# Side-chain replacements in a nanobody designed against Brucella abortus ribosomal protein uL13

Target, large ribosomal subunit protein uL13: MATFSQKPAEVVKKWVLIDAEGLVVGRLASLVANRLRGKHKATFTPHVDDGDNVIIINADKVVLTGKKYTDKKYYWHTGHPGGIKERTARQILEGRFPERVLEKAIERMIPRGPLGRRQMKNLRVNAGPNHQHEAQQPEVLDVAALNRKNKGNA

Starting nanobody (VHH): AVQLQASGGGFVQPGGSLRLSCAASGFTVFYYSVGWFRQAPGKEREFVSAIRALRGTTYYADSVKGRFTISRDNSKNTVYLQMNSLRAEDTATYYCAARSGSRAKLESESEYDYWGQGTQVTVSS

In silico complex, binder last:
């Protein structure tokens, strides 16, 4: 844990942009979740919304390894008796809203509660190359380069 | 509709310079990787240079390194190829091409989804 504790008014949130094309869902989701929670910062303060605003483009072009494309399942509450529907990653990626694979993977890594819901509002996940946050001049984060540095001997 | 317009070709003496333009419409060039390819008569189309989406990392074929410079002007939605120290072997039709996103082998023409019409560059005394 860092020895520094930020007050909410002192938090400076960056805007970061990530191109998700070709990135493995699980690894990308973990990195994004840490950014939303602020765990990447030396000033990380667990009870404060001190993470970044994260924009993701090309979320429809993420990859899953092995048989996860057909076998990995995601769940939603429906509001009906029985309550939960499931879809495979393939079903989602081939459907109307393919970006939801990555969005759901990230959501599952954010603790539930008011802070987590606020952190999820700082996430913007887009299919295709465009987003609506050009005015914020987001800093491009090269996730592929970071993954290369973190490769083990596998 | 995504469209690319290549222009700026012409006749030039060896050692001369030309600046090619690839004007984009129907998309914002910042989010696309853009490449230049060239094809001389009777030869296969070959990679010249590319600029990667987002950060704008630049790439050059060995035959043009140090002589050509690719750049991007987001305010004009245009990619440029500044060609200096031109040689007879640079004579070709030059094409610009684009694909969305930053995750491609930019030397490979099969990675590009959209192609402009060519502009002729002729280097002759």
């Amino acid at each position: 844990m860092a020895t520094f504790s930020q007050k909410p008014a002192e938090v400076v949130k960056k805007w970061v942009l990530i191109d998700a094309e070709g990135l493995v869902v699980g690894r990308l989701a973990s990195l994004v979740a840490n950014r939303l929670r602020g765990k990447h910062k030396a000033t990380f303060t667990p009870h404060v919304d001190d993470g970044d605003n994260v924009i993701i483009i090309n979320a429809d072009k993420v990859v899953l390894t092995g048989k996860k494309y057909t076998d990995k399942k995601y769940y939603w509450h429906t509001g009906h008796p029985g309550g939960i529907k499931e879809r495979t990653a393939r079903q989602i990626l081939e459907g109307r809203f393919p970006e939801r694979v990555l969005e759901k993977a990230i959501e599952r890594m954010i603790p539930r509660g008011p802070l987590g819901r606020r952190q999820m509002k700082n996430l913007r996940v887009n299919a295709g190359p465009n987003h609506q946050h050009e005015a914020q001049q987001p800093e491009v984060l090269d996730v592929a380069a970071l993954n290369r540095k973190n490769k083990g001997n596998a | 509709a995504v469209q690319l317009q290549a222009s700026g070709g012409g006749f030039v003496q060896p050692g001369g310079s030309l600046r090619l333009s690839c004007a984009a419409s129907g998309f914002t060039v910042f989010y696309y990787s853009v490449g230049w390819f060239r094809q001389a008569p009777g030869k296969e189309r070959e990679f010249v240079s590319a600029i990667r989406a987002l950060r704008g990392t630049t790439y050059y074929a060995d035959s043009v390194k140090g002589r050509f410079t690719i750049s991007r002007d987001n305010s004009k939605n245009t990619v440029y190829l500044q060609m200096n120290s031109l040689r007879a072997e640079d004579t070709a039709t030059y094409y610009c091409a684009a694909r969305s996103g930053s995750r491609a082998k930019l030397e490979s023409e099969s990675e590009y989804d959209y192609w402009g019409q060519g502009t002729q560059v002729t280097v002759s005394s």

The starting site combined strand residues Asp19 and Ile57 of the target with neighbouring loops and the helical Glu134. The nanobody's CDR1 lay against target Pro129, His131 and Glu134, CDR2 covered target Val140, and CDR3 made polar contacts with target Asp19, Glu21, Lys61 and Asp142. Residues were numbered sequentially along each chain, without an antibody scheme.

All structures and effects on binding were computed predictions, and none was measured. Each trial modified the best design so far, termed the template. Replaced residues always belonged to the nanobody.

## CDR3 and the acidic patch

Trial 1 combined Arg103→Asn with Glu107→Leu. Arg103 had packed against target Glu21, hydrogen-bonded to its backbone and formed a salt bridge with target Asp142, whereas Glu107 had no stable partner. The prediction was that this variant, if tested, would come out level with the template, which was retained. Asn103 hydrogen-bonded to target Asp19, Glu21 and Asn153, and Leu107 rested on target Ala154. Nanobody Arg52 and Tyr59 also reached target Asn153. These gains may have offset the loss of the salt bridge and of nanobody Leu54's contact with target Ile57.

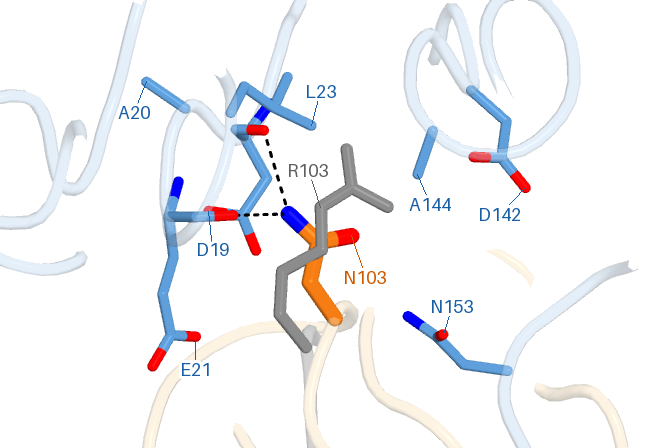
Arg103→Asn near target Asp19, Glu21, Asp142 and Asn153, with the old side chain in gray, the new one in orange and target residues in blue. The close-ups each come from a single predicted structure, whose polar contacts are dashed; the text goes by what most predictions agree on, which may be fewer bonds.

Trial 2 paired Arg103→Asn, again removing the bridge to target Asp142, with Lys105→Tyr, at a position lacking steady contact. In the modelled complex, the pair was affinity-reducing. The nanobody could not be placed reliably, so no contacts were available to explain the difference from trial 1.

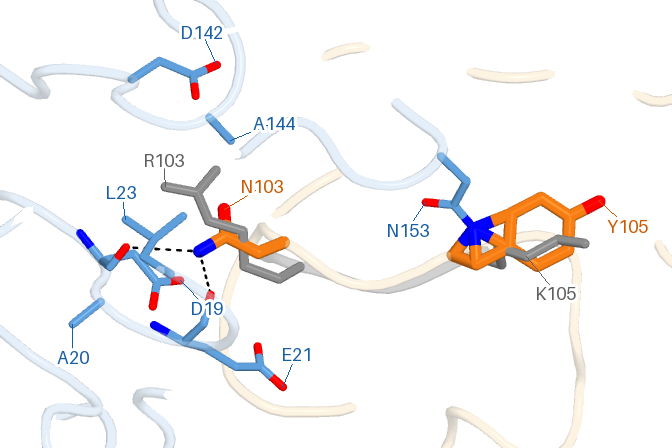
Arg103→Asn and Lys105→Tyr, shown with target Asp19, Glu21, Asp142 and Asn153.

## Contacts across the three loops

Trial 3 introduced Tyr31→Trp, Arg55→Val and Arg99→Lys. Tyr31 had lain against target Pro129 and His131 and hydrogen-bonded to His131 and Glu134. Arg55 had contacted target Val140 and Asp142, and Arg99 had formed a salt bridge with target Glu21. Per the model, these replacements probably lowered affinity. No dependable binding geometry emerged. Each could have disturbed a polar contact, but their effects could not be separated.

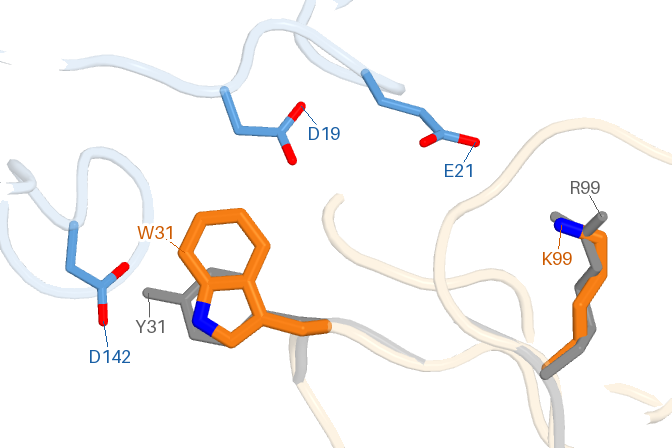
Tyr31→Trp and Arg99→Lys with target Asp19, Glu21 and Asp142, the old binder superimposed on the new pose.

Trial 4 comprised Thr28→Arg, Tyr32→Phe and Arg103→Tyr. Thr28 had grazed target Glu134, Tyr32 had rested on target Pro129, and Arg103 had engaged target Glu21 and Asp142. The variant was flagged in the prediction as probably looser than the template. Its placement was uncertain, and the cause remained unresolved.

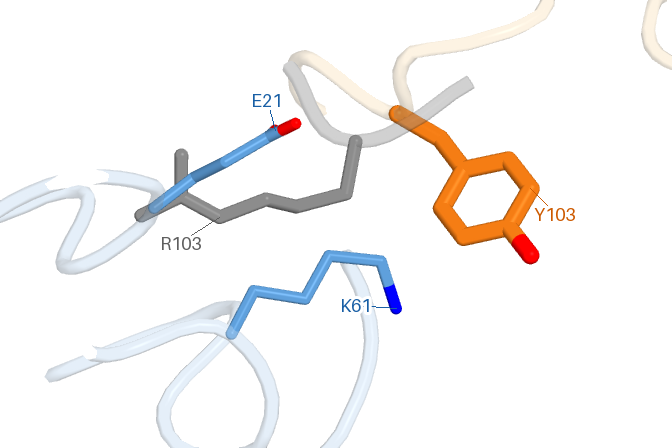
Arg103→Tyr with target Glu21 and Lys61, the old binder superimposed on the new pose.

Trial 5 combined Thr28→Arg, Arg55→Leu, Lys105→Tyr and Ser108→Arg. Thr28 had only brushed target Glu134, while Arg55 had packed against target Val140 and Asp142 and hydrogen-bonded to the Val140 backbone. Lys105 and Ser108 had no persistent contacts. If tested, the variant was expected to finish slightly ahead of the template, and all four replacements were carried forward.

Arg28 formed a salt bridge with target Glu134, and Leu55 preserved the packing without the hydrogen bond. Tyr105 just reached target Lys151, and Arg108 found no steady partner. The added charge pair plausibly helped, and an aliphatic side chain appeared adequate at position 55, although no replacement was isolated.

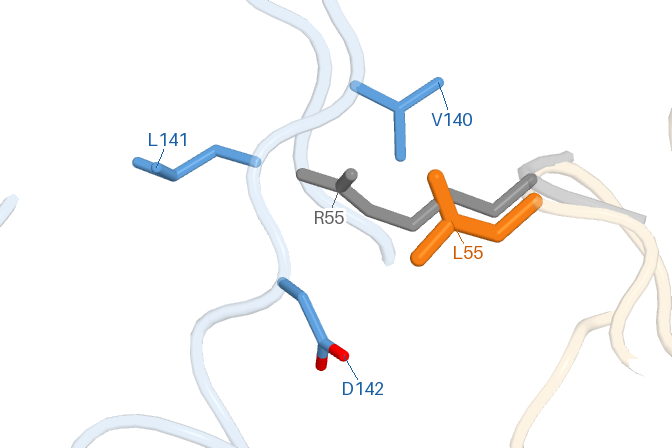
Arg55→Leu beside target Val140, Leu141 and Asp142.

## The surface around target Asp19 and Glu21

Trial 6 made the replacements Ser100→Leu and Ser102→His. Ser100 had hydrogen-bonded to target Lys61 and touched Pro129, and Ser102 had bonded to target Asp19 through both backbone and side chain. For the complex, this was computed to be a strongly affinity-reducing change. No reliable pose was obtained. Larger side chains may not have fitted where the serines approached the target, and histidine was unlikely to reproduce the paired hydrogen bonds.

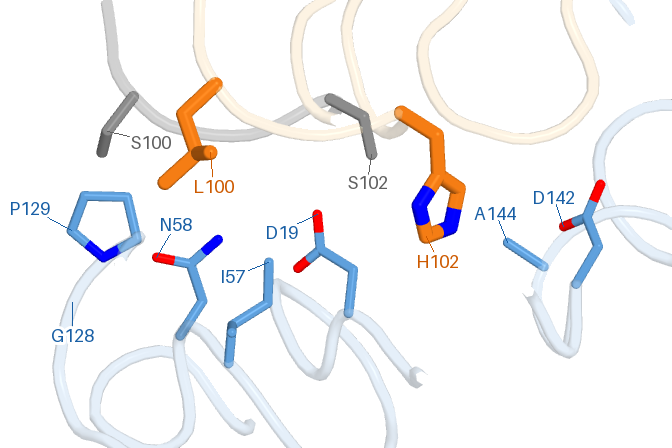
Ser100→Leu and Ser102→His, shown with target Asp19, Ile57, Asn58 and Pro129.

Trial 7 introduced Leu54→Tyr, Arg99→Lys and Ser102→Lys. The original residues had contacted target Val140, Glu21 and Asp19, respectively. According to the model, the set probably lowered affinity by a wide margin. The binding mode was left undefined. Both this trial and the previous one removed Ser102, which suggested, without proving, that its small hydroxyl side chain suited the carboxylate of target Asp19.

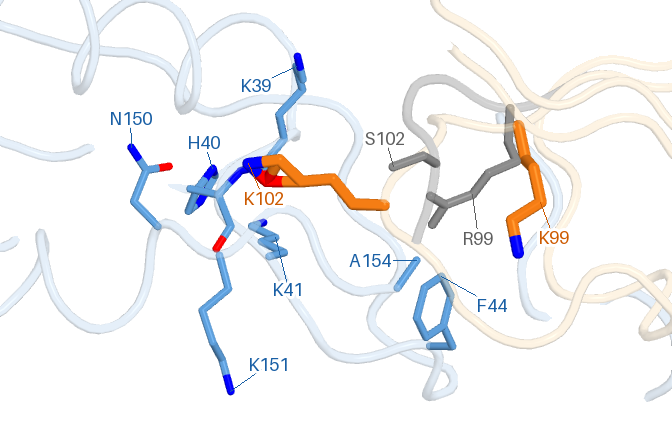
Ser102→Lys and Arg99→Lys with target Lys39, His40, Phe44 and Lys151, the old binder superimposed on the new pose.

## CDR2, CDR3 and the target's C-terminal segment

Trial 8 combined Thr57→Glu, Arg103→Asn and Glu107→Leu. Thr57 and Glu107 had lacked stable partners. In this template, Arg103 had bonded to the backbone of target Glu21 and packed against Glu21 and Leu23. The prediction flagged the variant as probably far tighter, and it became the template.

Glu57 formed a salt bridge with target Arg148, despite lying near the like-charged target Asp142. Asn103 bonded to the backbones of target Asp19 and Glu21 and packed against Glu21 and Ala144, while Leu107 met target Ala154. Nanobody Arg52 settled against target Arg148, another like-charge approach. Because the two CDR3 replacements had been neutral in trial 1, Glu57 was a likely contributor, though the templates also differed.

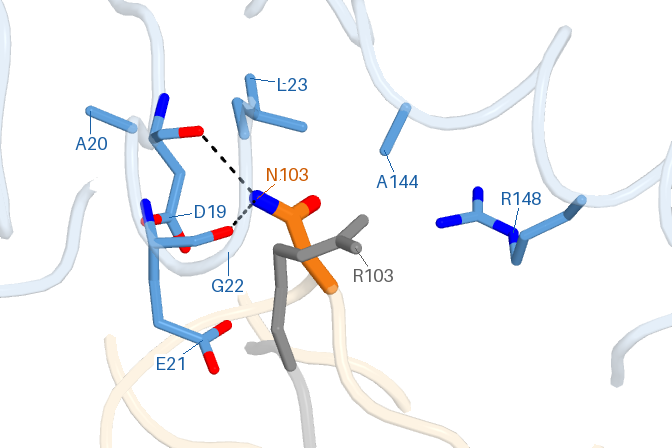
Arg103→Asn among target Asp19, Glu21, Ala144 and Arg148.

Trial 9 comprised Ser100→Ala, Asn103→Tyr, Tyr105→Ile and Leu107→Glu. Ser100 had by then been bonded to target Asn58, Asn103 had held the target backbone at Asp19 and Glu21, and Tyr105 and Leu107 had both touched target Ala154. A test was predicted to place this variant far behind the template.

The pose shifted. Ala100 touched target Pro129, Tyr103 packed around target Glu21 and Gly22 without the backbone bonds, Ile105 moved to target Lys149 and Asn150, and Glu107 bonded to target Asn153. Nanobody Tyr31 also lost its hydrogen bond to target Glu134. The new contacts apparently did not compensate for those displaced.

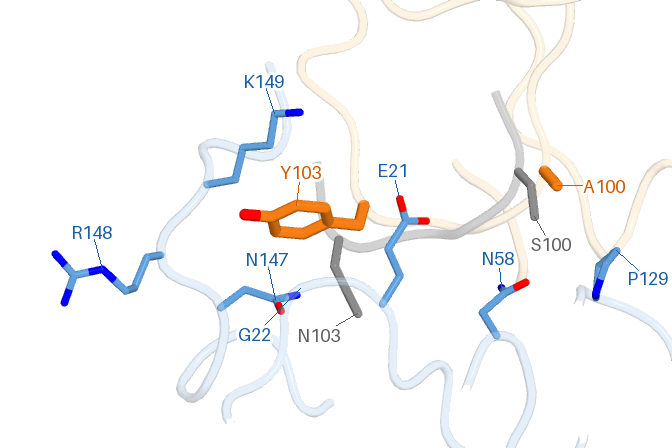
Asn103→Tyr and Ser100→Ala, shown with target Glu21, Gly22, Asn58, Pro129 and Lys149.

Trial 10 paired Arg28→Lys with Arg52→Gln. Arg28 had bridged to target Glu134, and Arg52 had lain against target Arg148 while bonding to the backbone of Ala154. In the modelled complex, the change was markedly affinity-reducing. No trustworthy geometry was available to explain it. The reach and hydrogen bonding of one or both arginines may have mattered more than relief of the repulsion near target Arg148.

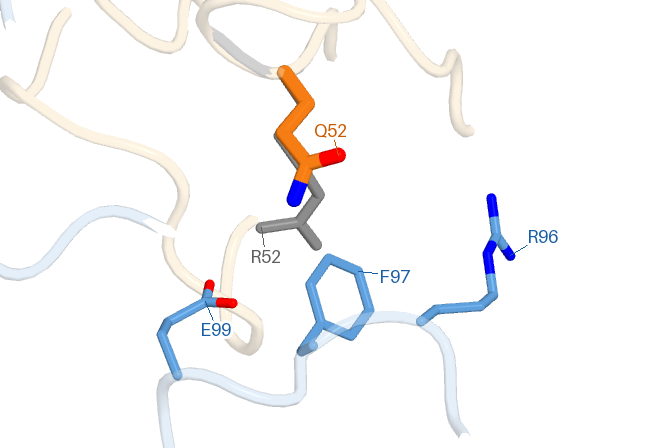
Arg52→Gln with target Arg96, Phe97 and Glu99, the old binder superimposed on the new pose.

## The edge at target Pro129

Trial 11 removed two hydroxyl groups through Tyr32→Phe and Ser100→Ala. Tyr32 had rested on target Pro129, and Ser100 had bonded to target Asn58. Per the model, the pair probably did not alter affinity, and the template was kept. Both new side chains packed against target Pro129, suggesting that nonpolar contact was sufficient there.

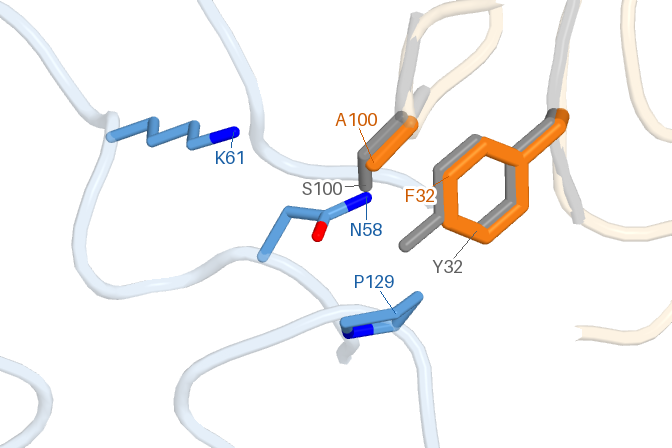
Ser100→Ala and Tyr32→Phe near target Asn58, Lys61 and Pro129.

Trial 12 combined Ser100→Ala, again giving up the bond to target Asn58, with Glu111→Met, at a position without lasting target contact. The variant was flagged by the model as probably slightly tighter, and both replacements entered the template. Ala100 lay against target Pro129, while Met111 had no steady partner. The contacts did not explain the small advantage over trial 11.

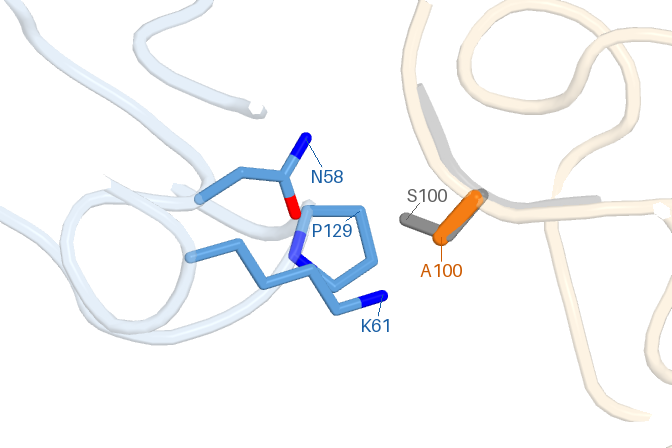
Ser100→Ala near target Asn58, Lys61 and Pro129.

## The centre of CDR3 and its flanking loops

Trial 13 introduced Tyr31→Ser, Arg52→His, Gly101→Tyr and Ala104→Arg. Tyr31 had engaged target Ile57, His131 and Glu134, and Arg52 had contacted target Arg148 and Ala154. Gly101 had skimmed target Asp19, Glu21 and Asn58, and Ala104 had lightly touched target Glu21 and Ala154. If tested, the variant was expected to fall far behind the template. It could not be positioned with confidence. Lost aromatic packing and added bulk close to the target were both plausible causes.

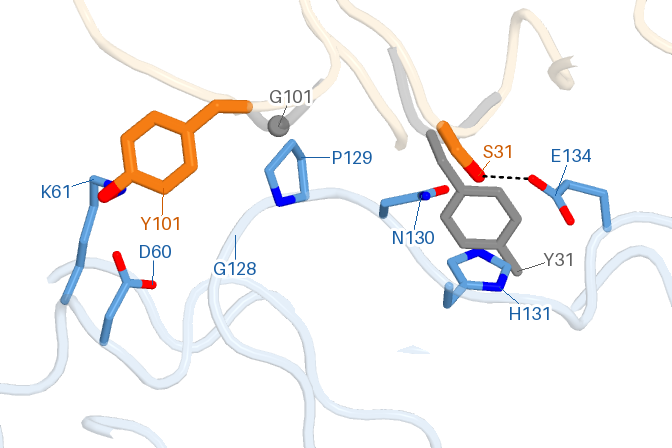
Tyr31→Ser and Gly101→Tyr with target Lys61, Pro129, His131 and Glu134, the old binder superimposed on the new pose.

Trial 14 comprised Val34→Ile, Glu57→Thr, Ala100→Ser and Asn103→Leu. Val34 had no regular target contact, Glu57 had bridged to target Arg148, Ala100 had touched target Pro129, and Asn103 had bonded to the target backbone at Asp19 and Glu21. For the complex, the set was computed to be strongly affinity-reducing.

Ile34 and Thr57 made no stable contacts, and nanobody Arg52 left target Arg148. Ser100 bonded to target Lys61. Leu103 packed against target Glu21, Gly22 and Ala144, but its side chain could not form hydrogen bonds. Loss of the polar contacts at positions 57 and 103 was the likeliest explanation, consistent with trial 8.

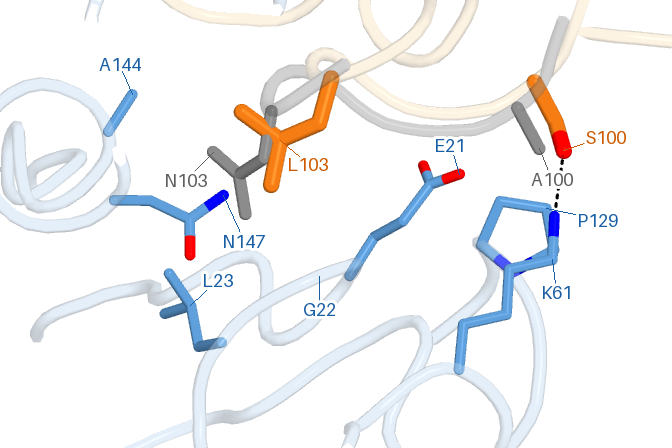
Asn103→Leu and Ala100→Ser, shown with target Glu21, Gly22, Lys61, Pro129 and Ala144.

## The complete interface

The best design overall came from trial 12: AVQLQASGGGFVQPGGSLRLSCAASGFRVFYYSVGWFRQAPGKEREFVSAIRALLGETYYADSVKGRFTISRDNSKNTVYLQMNSLRAEDTATYYCAARAGSNAYLLRESMYDYWGQGTQVTVSS

It carried Thr28→Arg, Arg55→Leu, Thr57→Glu, Ser100→Ala, Arg103→Asn, Lys105→Tyr, Glu107→Leu, Ser108→Arg and Glu111→Met. Its predicted binding was far better than that of the starting nanobody, and its interface was modelled with moderate confidence.

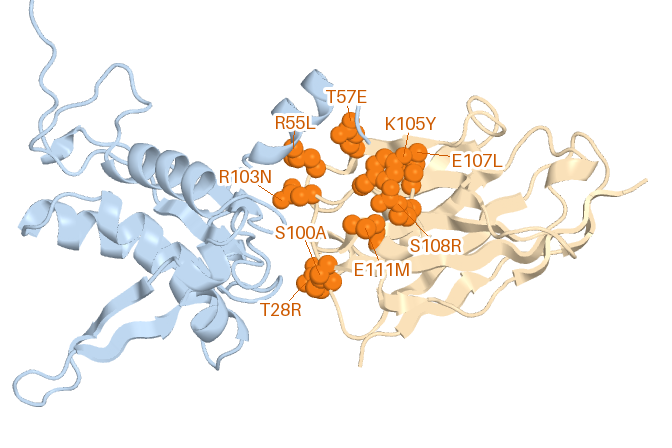
The final complex, with the target in pale blue, the nanobody in pale orange and side chains differing from the start as orange spheres.

The predictions favoured a polar centre facing target Asp19 and Glu21, with nanobody Arg99 supplying a salt bridge and Ser102 and Asn103 supplying compact hydrogen-bonding groups. In CDR2, they favoured an acidic residue at position 57 opposite target Arg148, with Arg52 retained and leucines at 54 and 55 over target Val140. Nanobody Tyr31 provided a ring and a hydroxyl for target His131 and Glu134, and nanobody Tyr59, Tyr105 and Leu107 packed around target Ala154. Beside target Pro129, either tyrosine or phenylalanine was tolerated at position 32, and either serine or alanine at 100.

The predictions disfavoured combinations that put bulky side chains at nanobody positions 100 to 102, placed tyrosine or leucine at 103, or replaced Tyr31, Arg52, Glu57 or Arg99. Because every trial changed several residues, these preferences were better supported as combinations than as rules for single positions.